# Fitting a nanobody to the ribonuclease P protein component

Let's begin with the surface our binder covers. On the target, the ribonuclease P protein component, strands and a neighboring helix present a patch of aromatic and aliphatic side chains, bordered by lysines and arginines. The binder is a nanobody, and we number residues sequentially along each chain, with no antibody numbering scheme.

Here is the target: MSNTVPTTPNARFTKEQRLLTPTAFREVFDAPERKLHQSHLMAFVRTNTHEQPRVGMAITKRKVPTAVTRNLIKRQIREQFRVKAFSLENKDVVFIIKNSVKGLSNKELKTEINNIFKKIEKK

Here is the starting nanobody: QLQLVESGGGLVQAGGSMRLSCAASGSSDLDIWGWHRQAPGKQRELVAAILDDFTGYDDSVKGRFTISRDNTKNTVYLQMNSLKVEDTAVYYCARDNFERPIAWDYWGQGTQVTVSS

Folding the sequences together gives this model.
């Protein structure tokens, strides 16, 4: 009875990657309000004019060679963003991988992402 | 001290093309490069930026300008096509040291681009 859900494999970049498209890239990097650091990740943060929070990610093949790990990082960022969206107000947040994540456990990754969001919530 | 050196500016006719180069001296883990420009009487504005394989452009130059990098030469380029008189400005290369709180903390001296009609 139930089949696999149909998918449309012609999708472009994910929505979170598109925050590094021309408009989002310019808005965040032109004048960021804060740079929030962890050991392997960091985020640029700026107040936006869109009346909702937005998240973007620069998870490059150079810093994260395997697609499995890139997708894991993206999923963790989106999950925590979704849970915390109401406390993020009008912030645009762009995550950047600044150091290799080789050997970084899933728990450590979740912790770094959480710490960044907590800093945004504190202001 | 890290230095950024722009080159390639000059005079060009409207509709023409020009390529700017920005070479860095010294080593850095910083991955974000930007080309800014400042026209006479205007504020400096970010025109194009690159972070590894991600690029972004101001709407006024989208489709005409292309930012690229050569990691082996520690150099970033701005290919400018279909140039307009409005593109006349001093063009600055900048890097963002994301370990510091202020954006765009390394700047070159600038190179003049003049587009004549």

Every structure and outcome we discuss comes from computation, and none from experiment.

We follow a ranked series of variants. Each round edits the best design so far, which we call the template, and is compared with it.

## Round 1: Asp52→Tyr/Phe98→Glu

The binder's Asp52, in CDR2, hydrogen-bonds to target Thr60 and forms a salt bridge with target Arg62. Its Phe98, in CDR3, rests against target Met42, Phe44 and Lys98.

All told, this variant is predicted to bind far more weakly, so the template stays. It has no reliable placement. Losing a charge pair and putting a carboxylate on a hydrophobic patch could both hurt, but we cannot separate them.

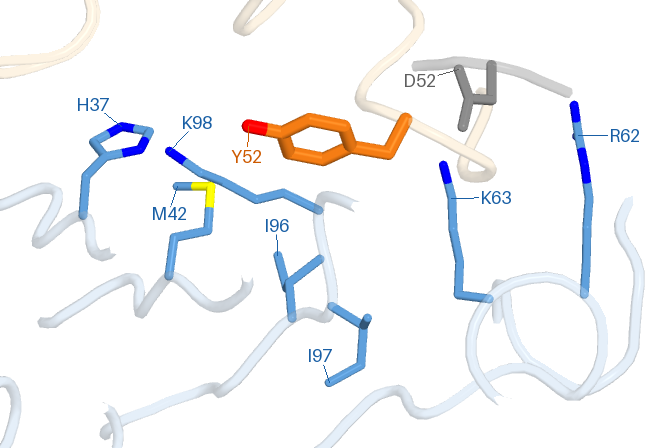
Asp52→Tyr, with the old side chain gray, the new one orange, and target residues including Arg62 and Lys63 blue. These views use one predicted model apiece and draw its polar contacts as dashes; the text goes by what most predictions agree on, which may be fewer bonds.

## Round 2: Phe54→Leu

In CDR2, the binder's Phe54 lies against target Leu20, Ala58 and Thr60.

Our calculations indicate that Phe54→Leu disfavors complex formation, and we keep the template. The new contacts are uncertain. Leucine is still hydrophobic, so the ring's size or flat shape probably matters.

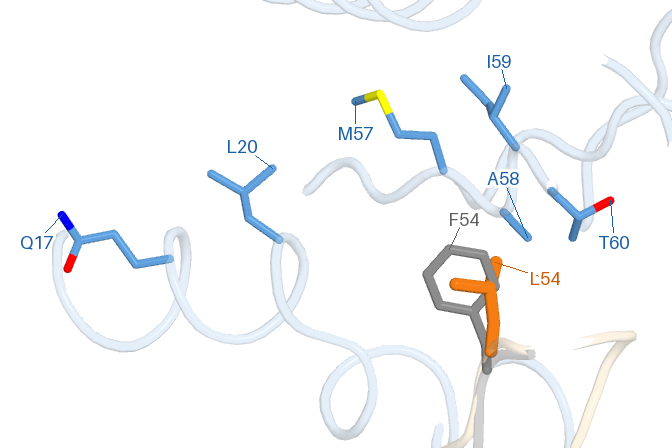
Phe54→Leu, with target residues including Leu20, Ala58 and Thr60.

## Round 3: Ile102→Lys

The binder's Ile102, in CDR3, makes a backbone hydrogen bond to Lys35 on a target strand.

The Ile102→Lys variant shows better predicted binding and becomes the template. The backbone bond persists. Elsewhere, binder Trp104 engages target Asp30 and binder Asp29 bonds to target Arg62, while other contacts lapse, including binder Glu99's salt bridge with target Lys98. Lysine may suit an exposed position, but its side chain makes no contact that explains the gain.

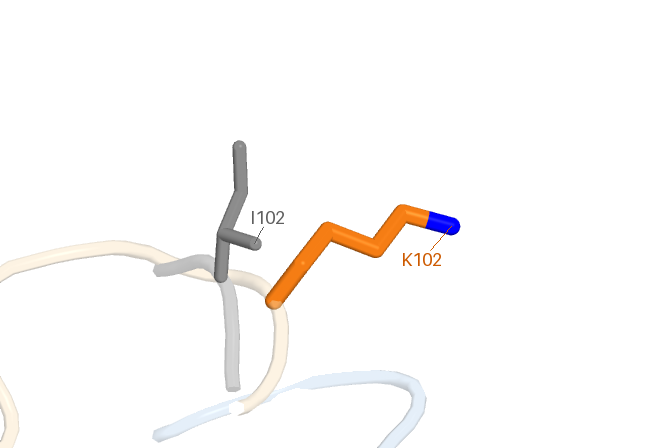
Ile102→Lys, with no target residue near enough to draw.

## Round 4: Gly56→Val

Back in CDR2, the binder's Gly56 only grazes Pro22 and Arg26 on the target helix.

Variant Gly56→Val is predicted to be affinity-enhancing, and we carry it forward. Valine nestles against target Phe25, Arg26 and Phe29, and binder Phe54 trades target Ile59 and Thr60 for Phe29. A small hydrophobic branch plausibly fills space that glycine leaves empty.

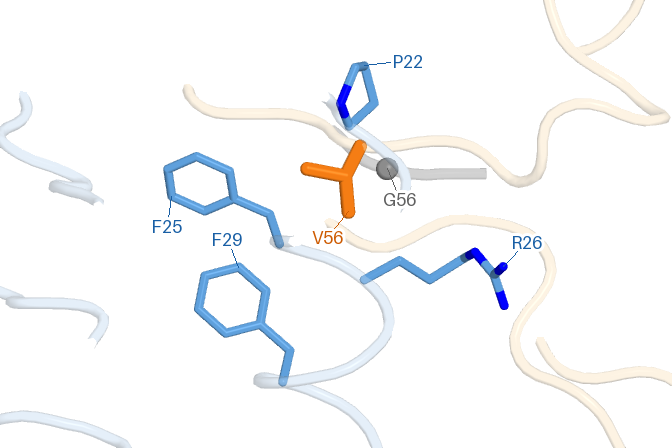
Gly56→Val, with target Pro22, Phe25, Arg26 and Phe29.

## Round 5: Asp96→Gly/Phe98→Gln

Both edits are in CDR3, where binder Asp96 pairs with target Lys35 and binder Phe98 covers target Met42 and Phe44.

The predicted affinity conferred by these edits trails that of the template by a wide margin, so neither is kept. No dependable pose emerges. Giving up a salt bridge and hydrophobic packing together is the likely cost, in unknown shares.

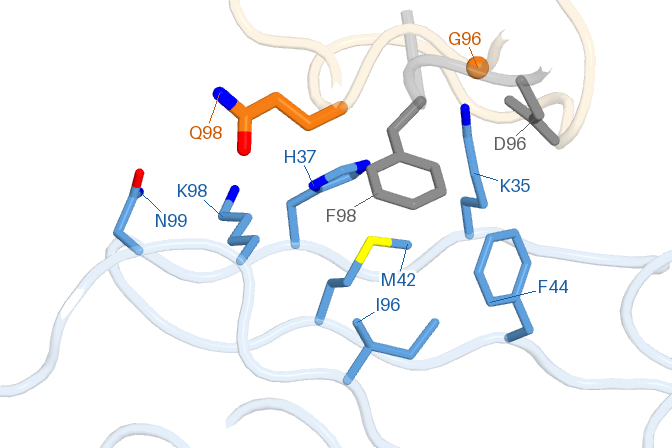
Asp96→Gly/Phe98→Gln, with target residues including Lys35, Met42 and Phe44.

## Round 6: Phe54→Val

The binder's Phe54 now sits among target Phe25, Phe29 and Ala58, where helix meets strand.

All told, the Phe54→Val variant is expected to bind much more weakly, and the template stands. Valine merely brushes target Thr60, and binder Trp104 stops packing against target Asp30. The shorter side chain apparently cannot reach the target's aromatic rings.

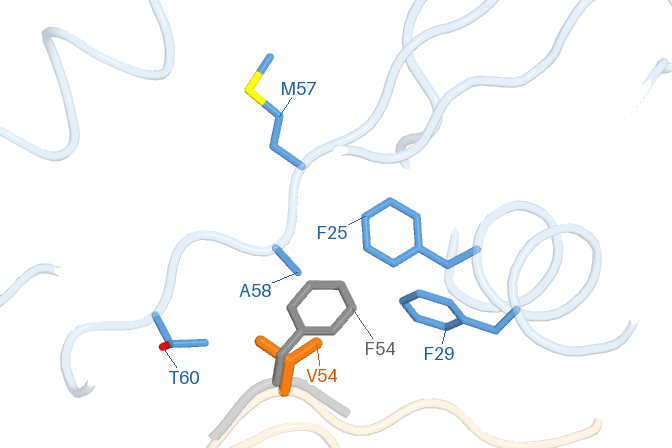
Phe54→Val, with target residues including Phe25, Phe29 and Thr60.

## Round 7: Arg100→Pro

The binder's Arg100, in CDR3, makes a backbone hydrogen bond to target Lys35.

Our calculations indicate that Arg100→Pro disfavors complex formation, so we set it aside. Proline touches target His37, but the hydrogen bond goes, as does binder Trp104's packing against target Asp30. Proline lacks an amide hydrogen and restricts the backbone, and either could disturb pairing with the strand.

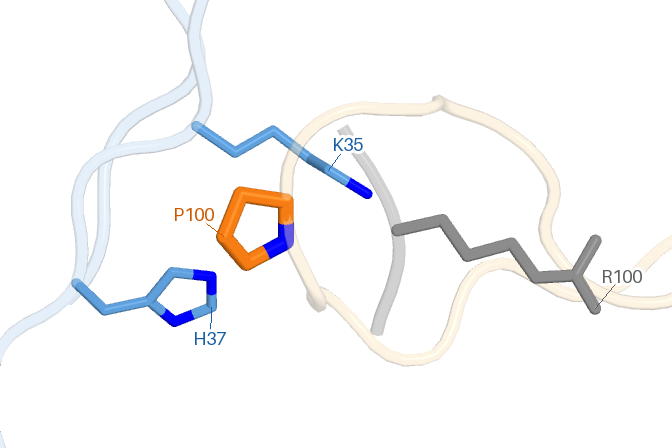
Arg100→Pro, with target Lys35 and His37.

## Round 8: Asp52→Glu

The binder's Asp52 hydrogen-bonds to target Thr60 and now forms salt bridges with Arg62 and Lys63 in the same target loop. Glutamate keeps the charge and adds a methylene.

The Asp52→Glu variant shows far poorer predicted binding and is dropped. Glutamate makes the same contacts, though binder Trp104 loses its packing against target Asp30. That hardly explains so large a fall; perhaps the longer chain fits only under strain.

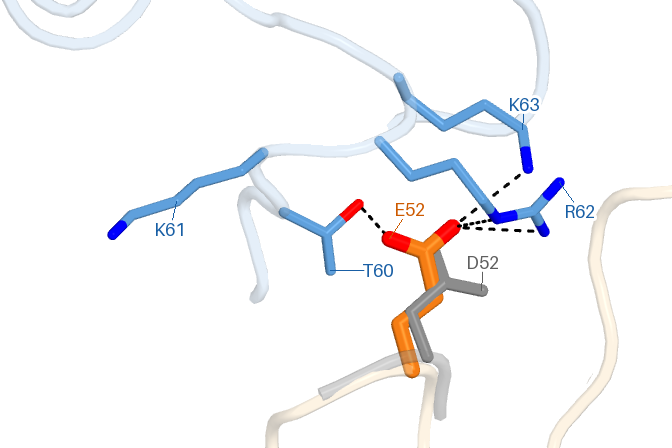
Asp52→Glu, with target Thr60, Lys61, Arg62 and Lys63.

## Round 9: Leu51→Ser

The binder's Leu51, in CDR2, leans on Ile96 in a target strand.

Variant Leu51→Ser is computed to be sharply affinity-lowering, so leucine stays. We cannot trust the variant's placement. A small polar serine probably forfeits the hydrophobic contact and may also support CDR2 less well.

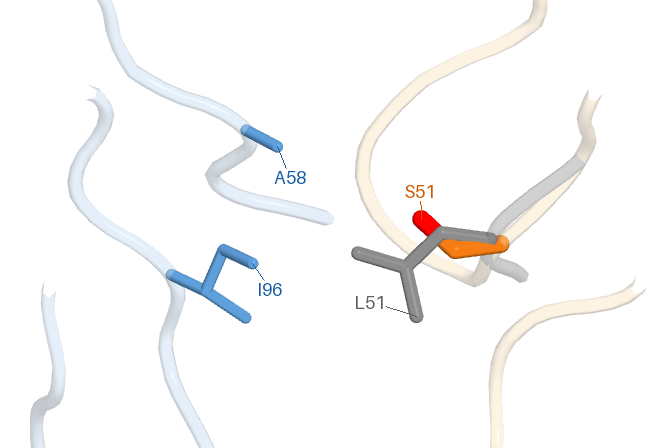
Leu51→Ser, laid onto the earlier design's pose, with target Ala58 and Ile96.

## Round 10: Phe54→Gly

This edit removes the side chain of binder Phe54, which contacts target Phe25, Phe29 and Ala58.

The modelled affinity with Phe54→Gly falls far below that of the template, which we retain. The complex has no well-defined arrangement. Glycine presumably leaves a hollow and loosens the loop, and the loss of bulk echoes the leucine and valine variants.

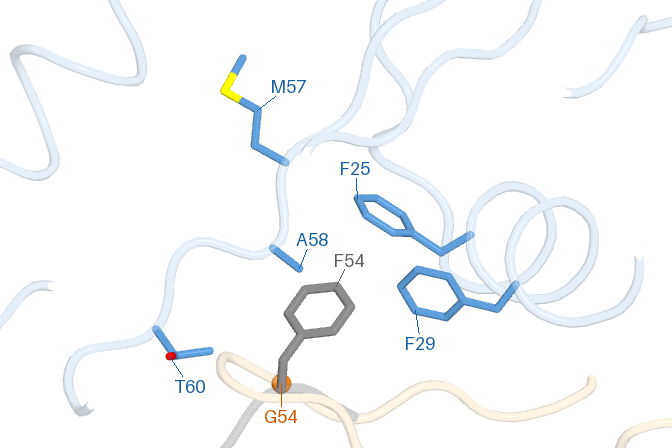
Phe54→Gly, laid onto the earlier design's pose, with target residues including Phe25, Phe29 and Ala58.

## Round 11: Pro101→Gln

The binder's Pro101, in CDR3, has only glancing contact with target Lys35.

All told, the Pro101→Gln variant is predicted to bind about as well as the template, which stays. Glutamine hydrogen-bonds to the backbone of target Lys35, and binder Leu46 gains a backbone bond to target Arg26. The cost of shedding water or loosening the loop may offset these gains.

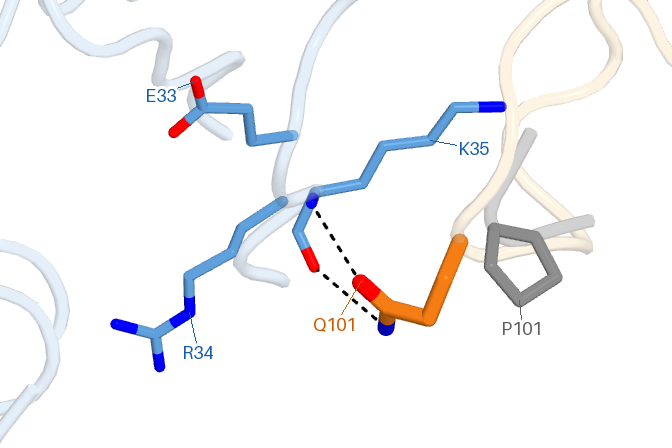
Pro101→Gln, with target Glu33, Arg34 and Lys35.

## Round 12: Asp52→Gln/Trp104→His

The binder's Asp52 engages target Thr60, Arg62 and Lys63, while its Trp104, in CDR3, lies against target Asp30.

Our calculations indicate that this pair strongly disfavors complex formation, and we keep neither edit. The contacts cannot be assigned with confidence. Lost charge at one site and a smaller ring at the other may both contribute.

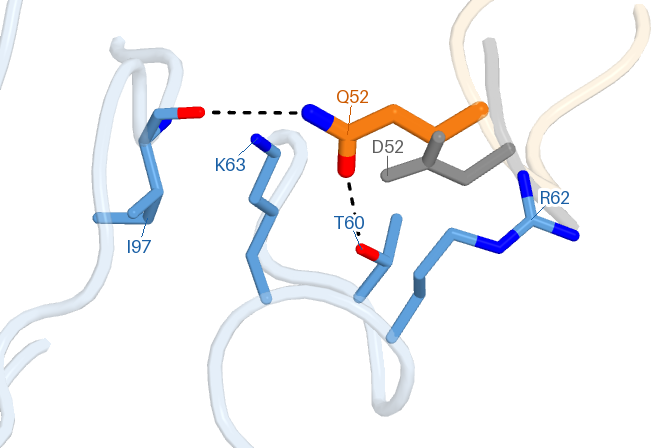
Asp52→Gln, with target Thr60, Arg62, Lys63 and Ile97.

## Round 13: Phe54→Tyr/Val56→Phe

The binder's Phe54 and Val56 both touch target Phe25 and Phe29, and both edits add bulk.

The variant shows poorer predicted binding, leaving the template in place. Binder Tyr54 keeps target Phe25 and Ala58, while binder Phe56 meets target Pro22 and Arg26. Neither holds target Phe29, and binder Ile32 loses target Phe44. Crowding is plausible, though we cannot blame either edit alone.

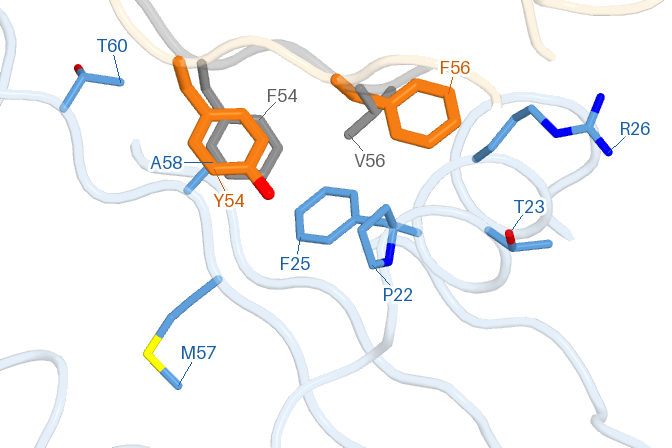
Phe54→Tyr/Val56→Phe, with target residues including Pro22, Phe25, Arg26 and Ala58.

## Round 14: Asp52→Tyr

Here tyrosine comes alone, replacing binder Asp52 beside target Thr60, Arg62 and Lys63.

Variant Asp52→Tyr is predicted to be strongly affinity-lowering and is discarded. No convincing pose appears. This edit needs no partner to do damage, probably because a bulky neutral ring cannot stand in for a compact acid at this basic loop.

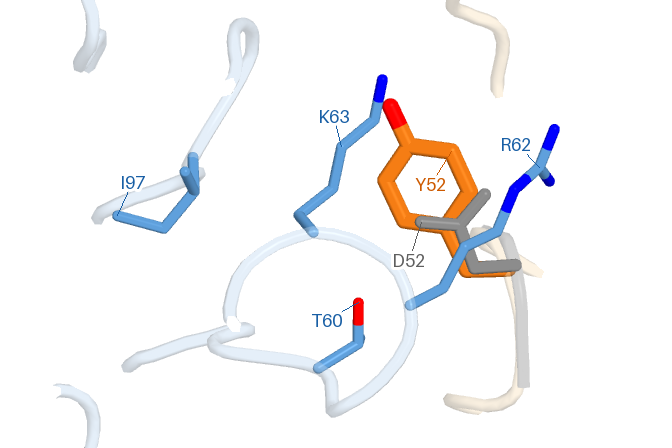
Asp52→Tyr, with target Thr60, Arg62, Lys63 and Ile97.

## Round 15: Phe54→Tyr/Ala103→Asp

The binder's Phe54 meets target Phe25, Phe29 and Ala58, and its Ala103, in CDR3, rests on target Pro32.

The expected affinity conferred by this pair trails that of the template, which remains. Tyrosine again misses target Phe29. Aspartate gives up target Pro32 for a backbone bond to target Lys35, while binder Lys102 loses its own, and binder Leu30 and Trp104 lose packing. Added polarity may disturb either hydrophobic contact.

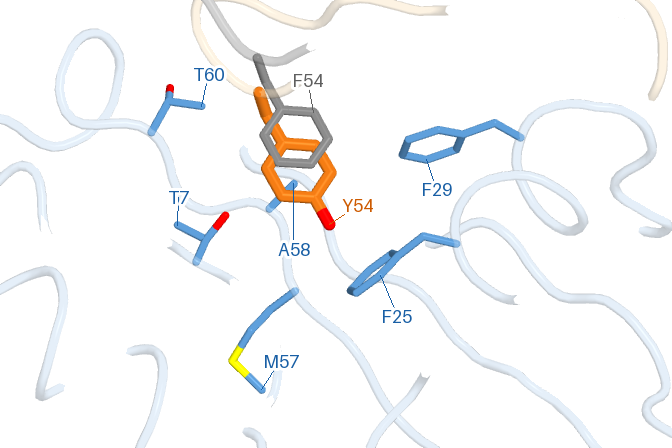
Phe54→Tyr, with target residues including Phe25, Phe29 and Ala58.

## Round 16: Asp29→Ser/Asp96→Ser

The binder's Asp29, in CDR1, skims target Arg62 and Lys63, and its Asp96 forms a salt bridge with target Lys35.

All told, the variant is modelled as binding more weakly, so both aspartates stay. Neither serine keeps a lasting target contact, and binder Leu30 leaves target Lys98. Less negative charge facing a basic surface is a reasonable explanation for the pair.

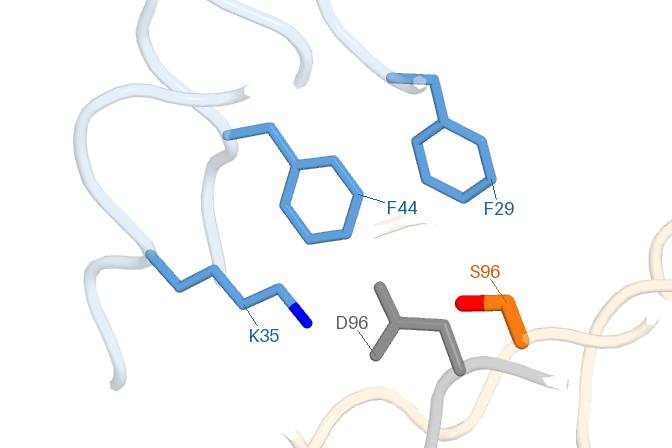
Asp96→Ser, with target Phe29, Lys35 and Phe44.

## Round 17: Leu30→Tyr

The binder's Leu30, in CDR1, lies against Lys98 in a target loop.

Our calculations indicate that Leu30→Tyr strongly favors complex formation, giving us a new template. Yet tyrosine has no consistent target contact here. In the binder's framework, Leu46 gains a backbone bond to target Arg26 and packing against target Phe29, while binder Lys102 loses its bond to target Lys35. The nanobody may settle differently, but the contacts do not explain so large a gain.

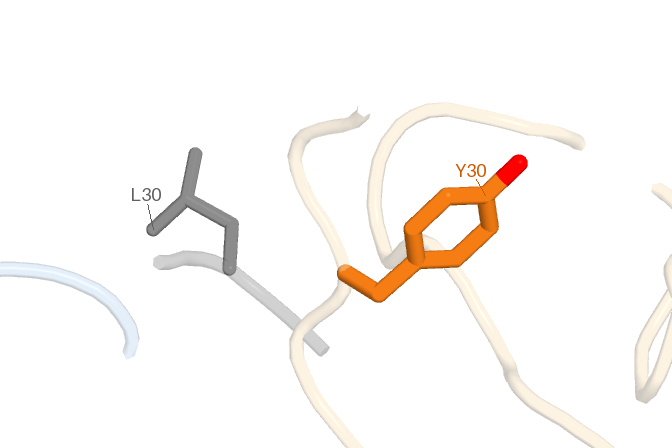
Leu30→Tyr, with the old binder laid onto the new pose and no target residue near enough to draw.

## Round 18: Phe98→Leu/Arg100→Tyr

The binder's Phe98 covers target Met42, Phe44, Ile96 and Lys98, with a backbone bond to target His37. Its Arg100 has a backbone bond to target Lys35.

The variant shows better predicted binding, and both edits join the template. Leucine keeps the packing without the bond to target His37, and tyrosine keeps the bond to target Lys35. Binder Asp29 gains bonds to target Arg62 and Lys63, and binder Tyr30 reaches target Lys98. The patch seems content with an aliphatic side chain, but the credit belongs to the pair.

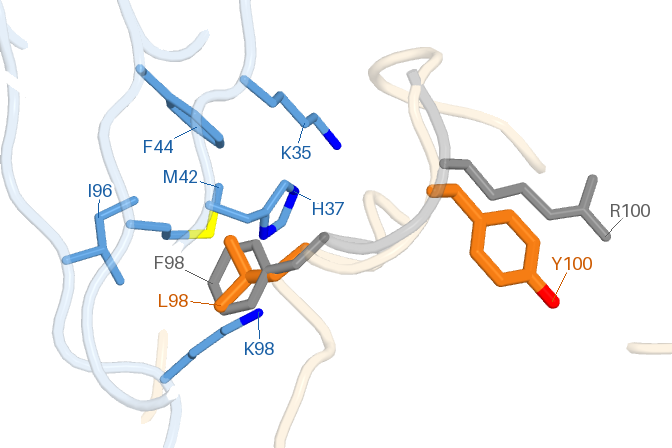
Phe98→Leu/Arg100→Tyr, with target residues including Lys35, His37, Met42 and Phe44.

## Round 19: Asp53→Leu

The binder's Asp53, in CDR2, touches target Thr60 and Lys61 and hydrogen-bonds to the latter's backbone.

Variant Asp53→Leu is computed to be affinity-lowering and is not kept. Leucine finds no stable partner, and binder Tyr30 swaps target Asn99 for target Arg62 and Lys63. This polar loop likely prefers a side chain that can accept a hydrogen bond.

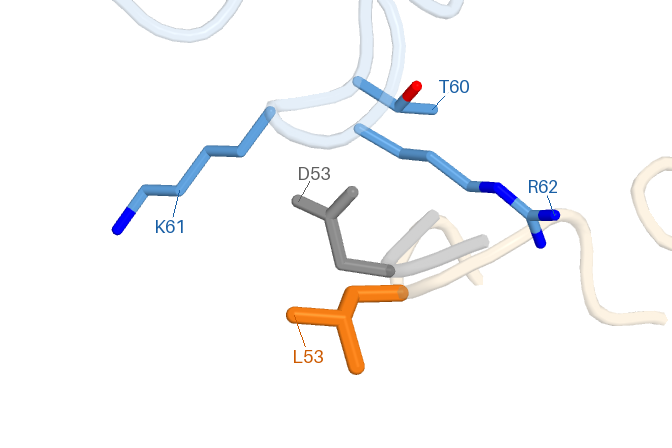
Asp53→Leu, with target Thr60, Lys61 and Arg62.

## What this target wants

The best design carries Leu30→Tyr/Gly56→Val/Phe98→Leu/Arg100→Tyr/Ile102→Lys. It is predicted to bind far better than the start, with a confidently modelled interface.

Here is its sequence: QLQLVESGGGLVQAGGSMRLSCAASGSSDYDIWGWHRQAPGKQRELVAAILDDFTVYDDSVKGRFTISRDNTKNTVYLQMNSLKVEDTAVYYCARDNLEYPKAWDYWGQGTQVTVSS

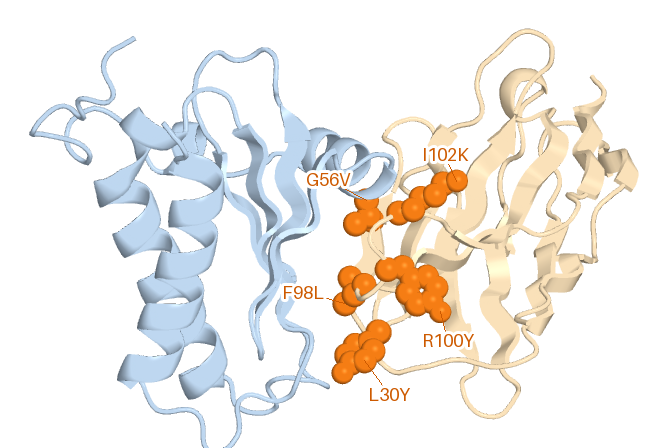
The whole final complex, with the target pale blue, the binder pale orange, and side chains that differ from the start as orange spheres.

The predictions favor a closely fitted hydrophobic center. Binder Phe54 and Val56 meet target Phe25 and Phe29, binder Leu51 meets target Ile96, and leucine or phenylalanine at binder position 98 covers target Met42 and Phe44.

Around that center, they favor short acids: binder Asp52 and Asp53 at the target loop from Thr60 to Lys63 and, on evidence from paired edits only, binder Asp96 at target Lys35. They also favor the binder's Tyr30 and Lys102, for less clear reasons, and a backbone at its position 100 that can bond to the target strand.

In the binder, they advise against shrinking Phe54, enlarging positions 54 and 56 together, making hydrophobic contacts polar, or putting proline at 100 or leucine at 53. And they favor leaving binder Asp52 alone, since even glutamate is a poor predicted substitute.